Designing a Minibinder against a Putative Pyridoxamine 5'-Phosphate Oxidase Domain Protein

The target in this talk was a putative pyridoxamine 5'-phosphate oxidase domain-containing protein from an unclassified member of the Oscillospiraceae, and the sequence shown may be one domain of it.

Target sequence: MAFSISPEAAQAIRDKESVKIVATIGKEGIPHAAVKDSLKVLDDGTLAFYELLETSQTQKNLVYSIWFNKYVSVTVVTKDGRSYQLKGIPRRAVVAGRRFLKAYEEVQRTLGPDADLSAIWLIRPELEREGTYRVRREEEEALHPYELHVDRIAKEEYR

The binder was an 89-residue minibinder, and this was the starting design, our first baseline.

Starting design: MEEFVEKLLEYVEDFPDAPDERRKERYINFLELFIMEGLSDINPKAIKEIKAALIEAIDDDDDLDDEDKEEIKEIVVEIIDKIIKKAEQ

This is the structural model for those sequences.
């Protein structure tokens, strides 16, 4: 079965108050993280965002990631503190065609006639990770209970 | 080599859909970035082989008419020839 984003993460992305960050690494290995307010989930589960600048380091790193099969990370943080990480390899930049034209017109409508759109970036998520501290702490305790692992080893030493 | 040509053809086939000259220029700029990153650190002899393979793939592409094939080939050749010249310096 194909991977799909959880309903909770998808809702977090659709929430306009959420902070949405795309983290990438290029050839030099220097991490780059940028807010991408336009991040959305398409009907088929693909992540999409509008890159407005031809010179964007995010865009350069995403091109590198396509060529060299590097994962990128998308972090979404809601106003109430929930956090989700989504990871995948960029699938494609959309730079022409009907989908691009609609997005280009939307950008010009919202930002004015001088605004431009460099690409719509498509990322197929392959991994999702819960990032909310309280949930992560509970998961850690369930998988690695201190009593059953560390104390058992220490108790055997005092036999 | 074949992976480079296949990935690039997806963008080449988008060329006929550029809506105007401003967007055509921006599309060409993106294509240049895409090709430059894909050919980074490749020696000029290998780049020339990739160029020849790409030209053949464009000529064989059923999704493009002959006029578009000639126009996009000119664009791609210009980009790749700049990369070769820079790599040989």
């Amino acid at each position: 079965m194909a991977f799909s984003i959880s309903p909770e993460a998808a809702q977090a992305i659709r929430d306009k108050e959420s902070v949405k960050i795309v983290a990438t690494i290029g050839k030099e290995g220097i991490p780059h993280a940028a807010v991408k307010d336009s991040l959305k989930v398409l009907d088929d589960g693909t992540l999409a965002f509008y890159e407005l600048l031809e010179t964007s380091q995010t865009q350069k790193n995403l091109v590198y990631s396509i060529w060299f099969n590097k994962y990128v990370s998308v972090t979404v943080v809601t106003k109430d503190g929930r956090s989700y990480q989504l990871k995948g390899i960029p699938r494609r930049a959309v730079v022409a065609g009907r989908r691009f034209l609609k997005a280009y017109e939307e950008v010009q409508r919202t930002l004015g006639p001088d605004a431009d759109l460099s690409a719509i970036w498509l990322i197929r998520p392959e991994l999702e990770r819960e990032g909310t501290y309280r949930v992560r702490r509970e998961e850690e305790e369930a998988l690695h209970p201190y009593e059953l692992h560390v104390d058992r080893i220490a108790k055997e030493e005092y036999r | 080599m074949e992976e480079f040509v296949e990935k690039l053809l997806e963008y080449v086939e988008d060329f006929p859909d550029a809506p105007d000259e401003r967007r055509k220029e921006r599309y060409i700029n993106f294509l240049e970035l895409f090709i430059m990153e894909g050919l980074s650190d490749i020696n000029p002899k290998a780049i020339k082989e990739i160029k020849a393979a790409l030209i053949e793939a464009i000529d064989d592409d059923d999704d493009l008419d002959d006029e578009d094939k000639e126009e996009i080939k000119e664009i791609v050749v210009e980009i790749i020839d700049k990369i070769i010249k820079k790599a040989e310096q």

Every structure and every outcome I describe came from a computer model; none was measured in a laboratory.

In the modelled complex, the binder used its first two helices and the loop after them. On helix 1, Phe4 and Lys7 lay against the target's Trp67, and Tyr11 and Asp14 met the target's Arg92, with Asp14 forming a salt bridge. On helix 2, Phe30, Leu33 and Phe34 covered a greasy patch around the target's Val63, Ile66, Trp67, Ala93 and Val95. Arginines 22, 23 and 26 faced acidic Asp116 and Glu54. In the loop, Asp41 paired with the target's Lys27.

The first step combined two helix 2 replacements, Arg22 to Ala and Phe34 to Ile. Arg22 had held a salt bridge with the target's Asp116, while Phe34 had packed against Val63, Ile66 and Trp67 and hydrogen-bonded to Trp67 through its own backbone. I'd call this pair a clear loser for binding the target, by prediction, and the baseline stood. Ala22 made no steady contact, Ile34 kept only Trp67, and the whole binder shifted. Losing a charge partner and an aromatic ring together probably hurt, though the pair can't say which mattered more.

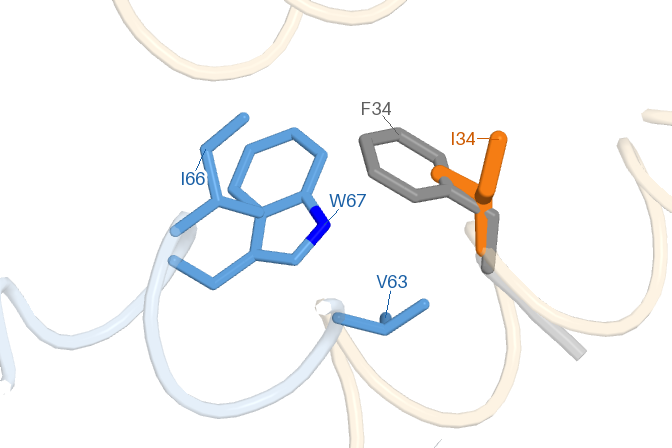
Close-up of Phe34 to Ile, with the old side chain in gray, the new one in orange, and the target's Val63, Ile66 and Trp67 in blue. The close-ups each come from a single predicted structure, whose polar contacts are dashed; only those that persist from model to model count as bonds in the text.

The second step brought Phe4 to Asn, Asn29 to Arg and Phe34 to Val. Phe4 had packed on the target's Trp67, Asn29 had hydrogen-bonded to Glu54, and Phe34 had its contacts as before. Here's what the trio did to this binder, as modelled: it lowered affinity by a wide margin, so the baseline was kept. Arg29 did form a salt bridge with Glu54, and Asn4 still reached Trp67, but Val34 lost Ile66. Polar Asn and smaller Val likely covered the greasy patch less well.

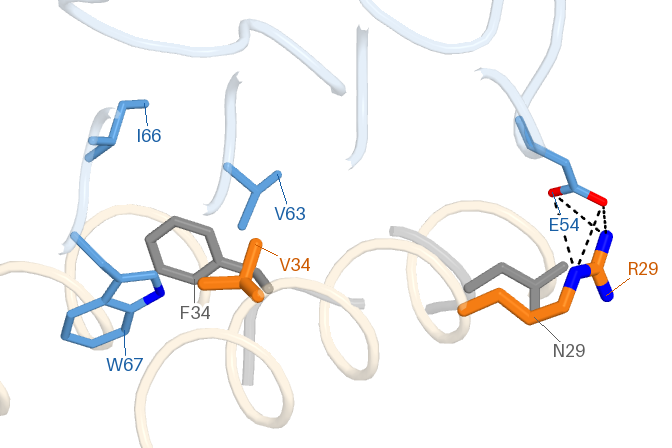
Close-up of Phe34 to Val and Asn29 to Arg, with the target's Glu54, Val63, Ile66 and Trp67.

Next came Lys7 to Tyr, Glu10 to Trp and Asp41 to Tyr. Lys7 had packed on Ile66 and Trp67 and hydrogen-bonded to Ile66's backbone, Glu10 had a backbone hydrogen bond to Arg92, and Asp41 had its salt bridge with Lys27. In comparison to the baseline, the binder carrying all three showed a large predicted loss of affinity for the target, and it was set aside. Tyr7 kept the packing but not the hydrogen bond, Trp10 kept its backbone bond, and Tyr41 only grazed Lys27. An uncharged Tyr can't replace Asp's salt bridge, which may be part of the story.

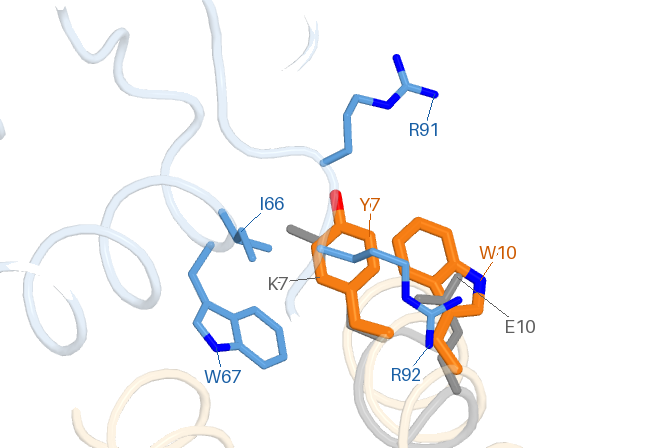
Close-up of Lys7 to Tyr and Glu10 to Trp, with the target's Ile66, Trp67, Arg91 and Arg92.

The following step paired Arg23 to Glu with Asn29 to Arg. Arg23 had packed on the target's Phe100 and Tyr104, bridged to Asp116 and hydrogen-bonded to Leu117's backbone; Asn29 had touched Glu54. Incorporating these two was predicted not to alter affinity appreciably, and the baseline stayed. Glu23 lost every steady contact, as its negative charge near Asp116 might suggest. Arg29 gained a salt bridge with Glu54, which may have helped make up the difference.

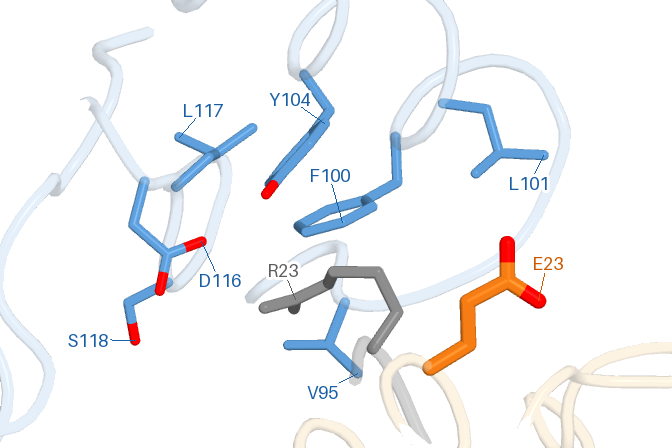
Close-up of Arg23 to Glu, with the target's Val95, Phe100, Leu101, Tyr104, Asp116, Leu117 and Ser118.

Then Leu33 became Arg and Phe34 became Met. Leu33 had packed on the target's Lys60 and Val63, and Phe34 sat over Val63, Ile66 and Trp67. Next to the baseline, this variant was predicted to bind about equally well, so nothing was carried forward. Met34 kept all of Phe34's contacts, and Arg33 turned to hydrogen-bond with Glu54's backbone. Met is long and greasy enough to stand in for Phe, which probably helped here.

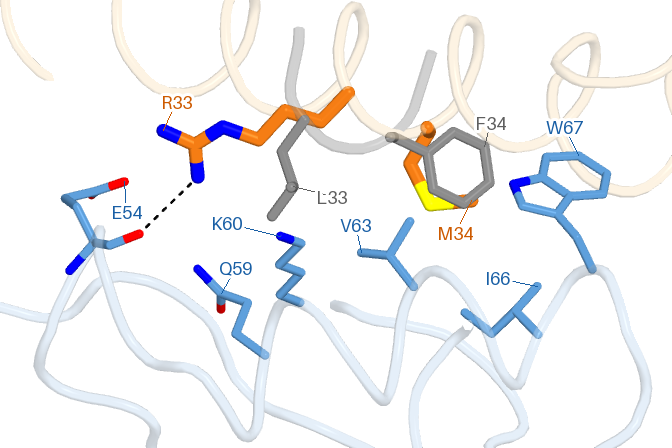
Close-up of Phe34 to Met and Leu33 to Arg, with the target's Glu54, Gln59, Lys60, Val63, Ile66 and Trp67.

The next pair was Arg23 to Met and Gly38 to Met, both on helix 2. Arg23 had the contacts I described, including Asp116, and Gly38 had only brushed Trp67. The predicted change in binding was essentially none, and the baseline was unchanged. Met23 packed on Leu101 and Tyr104, and Met38 now packed on Trp67. New greasy contact may have offset the lost charge pairing.

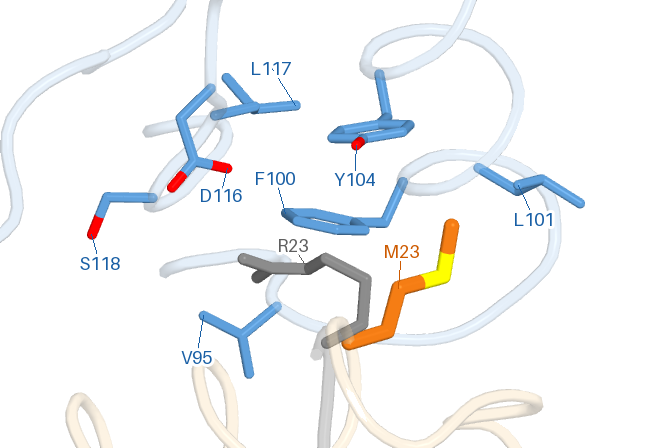
Close-up of Arg23 to Met, with the target's Val95, Phe100, Leu101, Tyr104, Asp116, Leu117 and Ser118.

After that came Asp14 to Glu with Glu37 to Ala. Asp14 had its salt bridge with Arg92, and Glu37 had packed along Lys60 and Val63. I'd call the pair a heavy loser for binding the target, as predicted, and it was dropped. The model could not place either new residue reliably against the target, so the contacts offer no explanation.

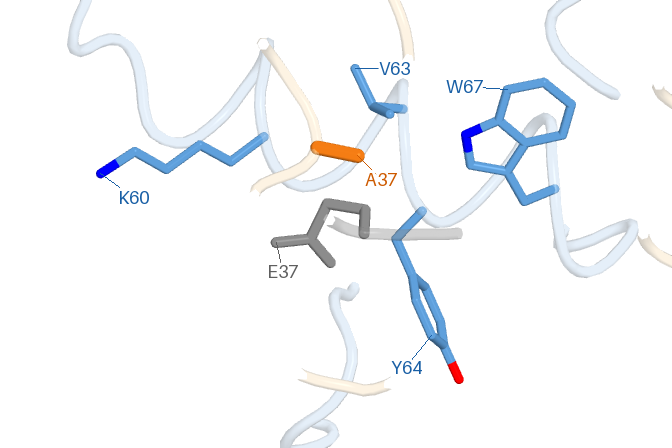
Close-up of Glu37 to Ala, with the target's Lys60, Val63, Tyr64 and Trp67.

The next step put Val at Phe4 and Ile at Phe30. Phe4 had packed on Trp67, and Phe30 had touched five target residues: Gln59, Val63, Ala93, Val95 and Trp121. Here's what the two did to this binder in the model: they lowered affinity greatly, and the baseline held. Val4 still met Trp67, but Ile30 kept only Gln59 and Val95. Losing aromatic surface at both positions is the likely reason, without showing which counted more.

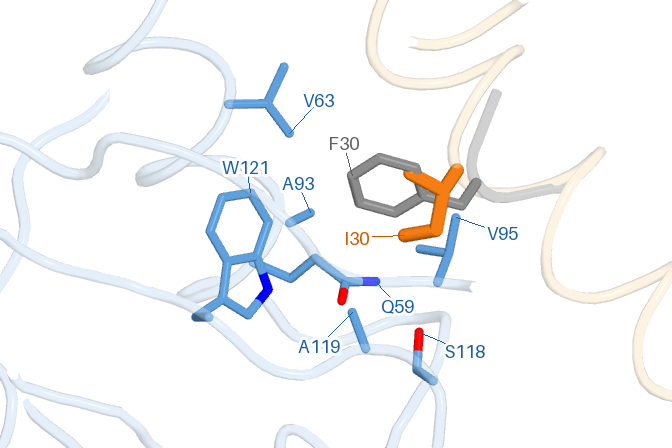
Close-up of Phe30 to Ile, with the target's Gln59, Val63, Ala93, Val95, Ser118, Ala119 and Trp121.

Now helix 1 alone: Phe4 to Tyr and Asp17 to Leu. Phe4 had packed on Trp67, and Asp17 on Gly97. In comparison to the baseline, the binder carrying both showed a predicted gain in affinity for the target, and it became the new baseline. Tyr4 still packed on Trp67, while Leu17 covered Ala96 and Gly97 and added a backbone-to-backbone hydrogen bond with Gly97. Greasy Leu probably suited those small, uncharged residues better than Asp did, though the two replacements were never separated.

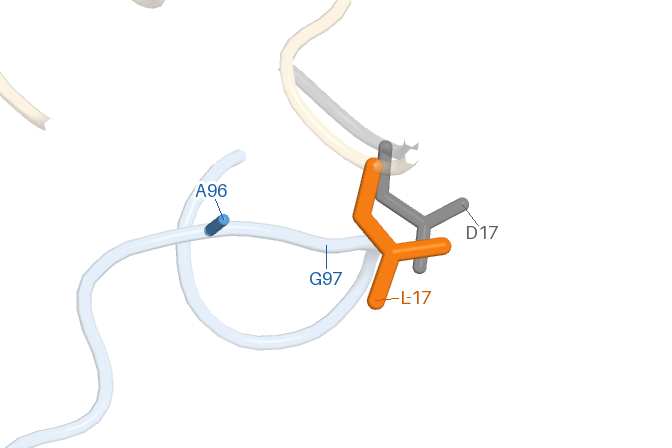
Close-up of Asp17 to Leu, with the target's Ala96 and Gly97.

On that new baseline, three helix 2 replacements came together: Glu25 to Gln, Glu37 to Thr and Ser40 to Glu. Glu25 and Ser40 had made no steady contact, while Glu37 packed on Lys60 and Val63 and now also bridged to Lys60. Incorporating all three was predicted to leave affinity about the same, so they weren't kept. Thr37 packed on Val63, Tyr64 and Trp67, and Glu40 bridged to Lys27. One salt bridge gained and one lost may have roughly cancelled.

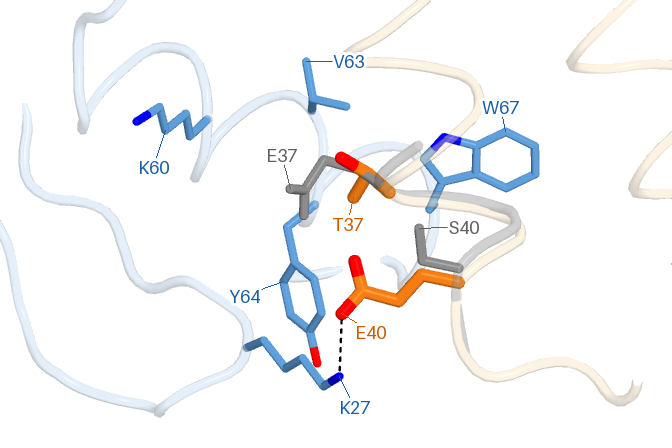
Close-up of Glu37 to Thr and Ser40 to Glu, with the target's Lys27, Lys60, Val63, Tyr64 and Trp67.

Next were Glu10 to Leu, Phe30 to Ala and Phe34 to Leu. In this baseline Glu10 bridged to Arg92, and both phenylalanines sat in the greasy patch as before. Next to the baseline, this variant was predicted to bind the target far worse, and it was discarded. Leu10 kept only a backbone hydrogen bond to Arg92, Ala30 touched only Val95, and Leu34 packed only on Val63, though its backbone bond to Trp67 survived. Smaller side chains probably left much of the patch uncovered.

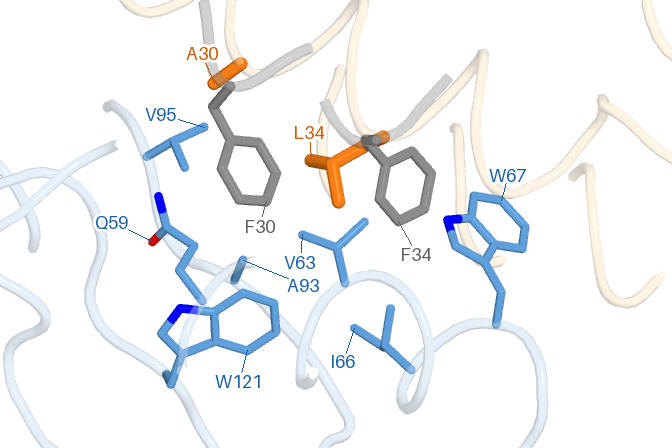
Close-up of Phe30 to Ala and Phe34 to Leu, with the target's Gln59, Val63, Ile66, Trp67, Ala93, Val95 and Trp121.

The next step paired Tyr27 to Ala with Asp41 to Glu. Tyr27 had packed on Val95, and Asp41 had bridged to Lys27. The predicted change in binding was a decrease, and the baseline stayed. Glu41 kept the salt bridge, Ala27 barely reached Val95, and Leu17 lost Ala96. The contacts don't settle which replacement was responsible.

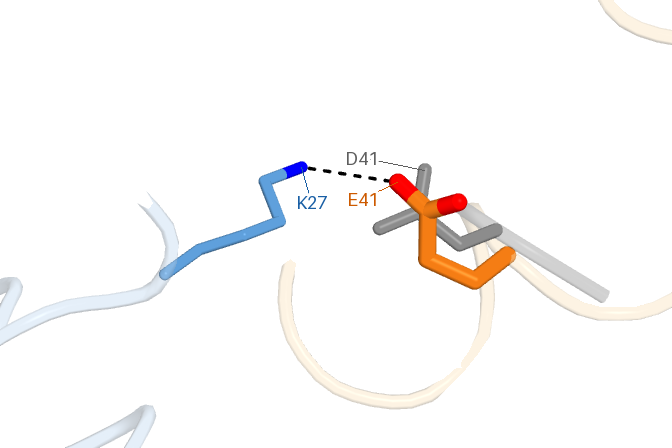
Close-up of Asp41 to Glu, with the target's Lys27.

Then came Leu8 to Phe and Phe30 to Tyr. Leu8 had packed on Trp67, and Phe30 had its five contacts. I'd call this pair a decided loser for binding the target, on the model's evidence, and the baseline held. Phe8 found no steady contact, and Tyr30 kept all its partners but Gln59. The bulkier ring at position 8 may not have fitted where Leu did.

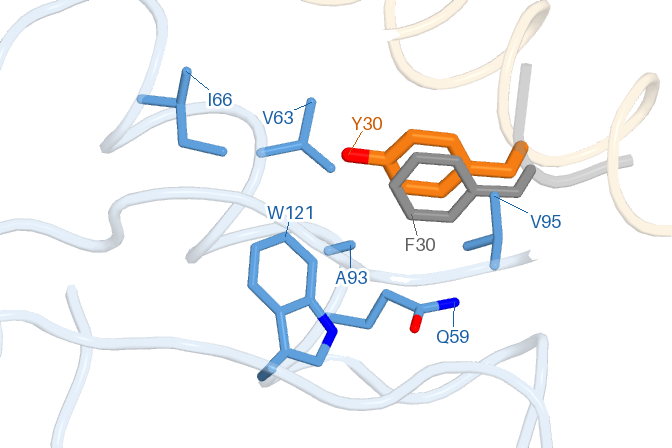
Close-up of Phe30 to Tyr, with the target's Gln59, Val63, Ile66, Ala93, Val95 and Trp121.

Position 8 came up again, with Leu8 to Ala, Leu33 to Asn and Gly38 to Tyr. Leu8 had packed on Trp67, Leu33 on Lys60 and Val63, and Gly38 had brushed Trp67 and Phe68. Here's what the trio did to this binder, by prediction: it lowered affinity sharply, and it went no further. Ala8 and Asn33 hardly met their old partners, although Tyr38 packed on Trp67 and Phe68. Lost greasy surface at 8 and 33 probably outweighed that new ring.

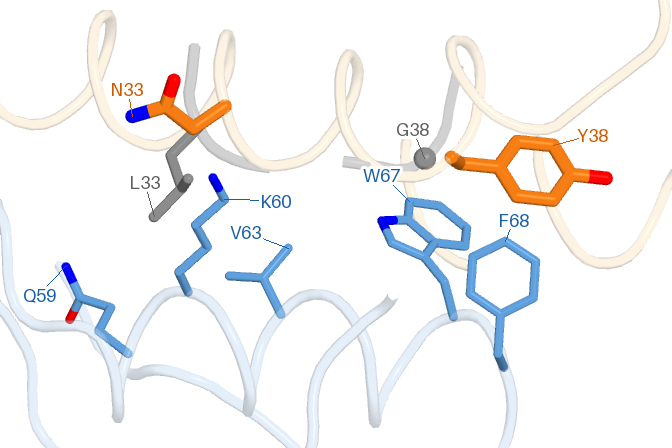
Close-up of Leu33 to Asn and Gly38 to Tyr, with the target's Gln59, Lys60, Val63, Trp67 and Phe68.

The next step held Leu8 to Arg, Glu10 to Gln and Arg23 to Met. Leu8 had packed on Trp67, Glu10 had bridged to Arg92, and Arg23 had packed on Tyr104. In comparison to the baseline, the binder carrying them showed a large predicted loss of affinity for the target, so the baseline remained. Arg8 still packed on Trp67 and hydrogen-bonded to its backbone, Met23 moved to Leu101, and Gln10 scarcely met Arg92. Uncharged Gln can't form Glu's salt bridge, a plausible contributor.

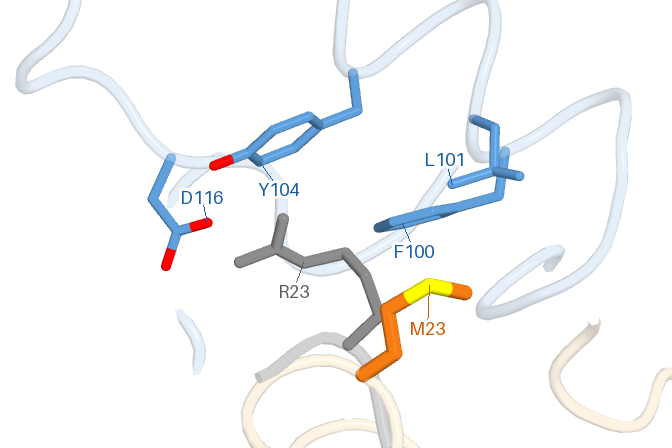
Close-up of Arg23 to Met, with the target's Phe100, Leu101, Tyr104 and Asp116.

Then Gly38 became Arg and Asp41 became Asn. Gly38 had brushed Trp67 and Phe68, and Asp41 had bridged to Lys27. Incorporating the two was predicted to reduce affinity, and they were not adopted. Arg38 packed on Trp67 and Phe68, but Asn41 only grazed Lys27. Without a negative charge, Asn couldn't keep the salt bridge, which may explain some of the loss.

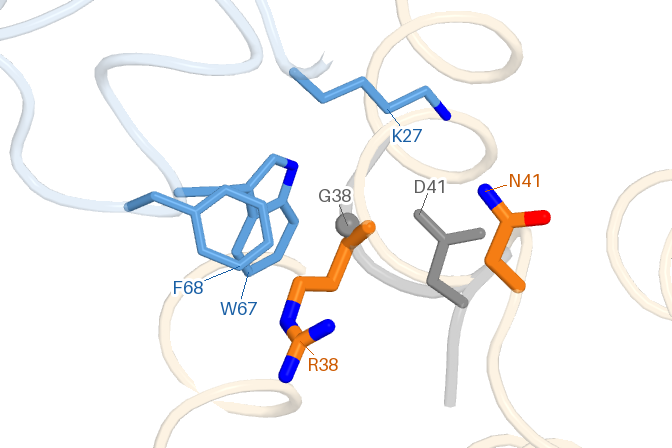
Close-up of Gly38 to Arg and Asp41 to Asn, with the target's Lys27, Trp67 and Phe68.

The last step joined Asp14 to Glu, Tyr27 to His and Glu37 to Thr. Asp14 had bridged to Arg92 and touched Ala96, Tyr27 had packed on Val95, and Glu37 had packed on Lys60 and Val63 and bridged to Lys60. Next to the baseline, this variant was predicted to bind the target better, and it replaced the baseline. Glu14 kept the salt bridge, His27 only skimmed Val95 and Ala96, and Thr37 packed on Val63, Tyr64 and Trp67. Arg22 also gained hydrogen bonds to the backbones of Asp114 and Ala115. Those may have helped, but the contacts don't isolate a cause.

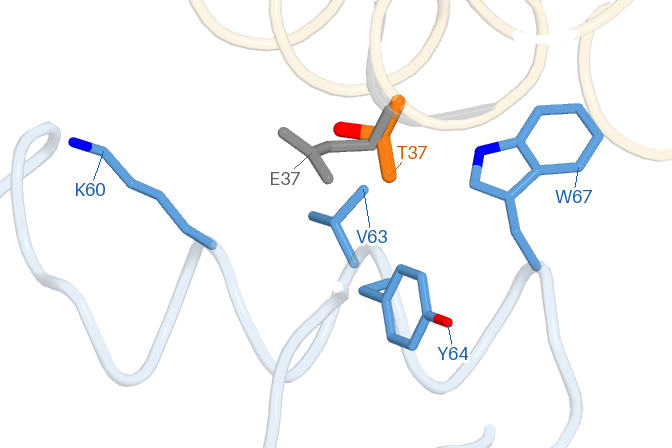
Close-up of Glu37 to Thr, with the target's Lys60, Val63, Tyr64 and Trp67.

That made this the overall best design, predicted to bind better than the start and carrying Tyr4, Glu14, Leu17, His27 and Thr37.

Best design: MEEYVEKLLEYVEEFPLAPDERRKERHINFLELFIMTGLSDINPKAIKEIKAALIEAIDDDDDLDDEDKEEIKEIVVEIIDKIIKKAEQ

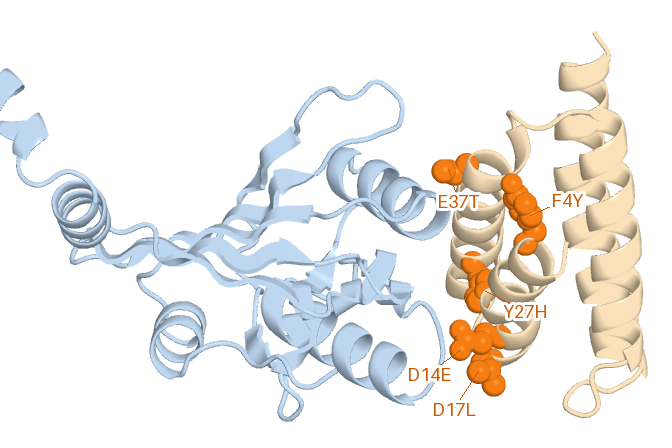
The whole final complex, with the target in pale blue, the binder in pale orange, and side chains that differ from the start as orange spheres.

So what does this target want from a binder, as far as the predictions go? They favor a greasy, well-filled center. Keep Phe at 30, since Ile, Ala and Tyr all appeared in much weaker designs. At 34, keep Phe or perhaps Met; Ile, Val and Leu came with large losses. Position 4 seems to want an aromatic against Trp67, and position 8 seems to want Leu. All of these changes had company, so the evidence is suggestive.

Around that center, the predictions favor matched charges: an acid at 14 facing Arg92, Glu at 10, Arg at 22 near Asp116, and Asp at 41 facing Lys27. Glu at 41 kept its salt bridge, yet came in a weaker pair. Leu at 17 suits Ala96 and Gly97, and Thr at 37 looks acceptable where Ala looked risky. Position 23 seems forgiving, having taken Glu or Met without a clear penalty in two pairs. I'd avoid shrinking the central aromatics, dropping the charges that face Arg92 or Lys27, and assuming that a new contact, such as those from Tyr or Arg at 38, will pay for lost ones.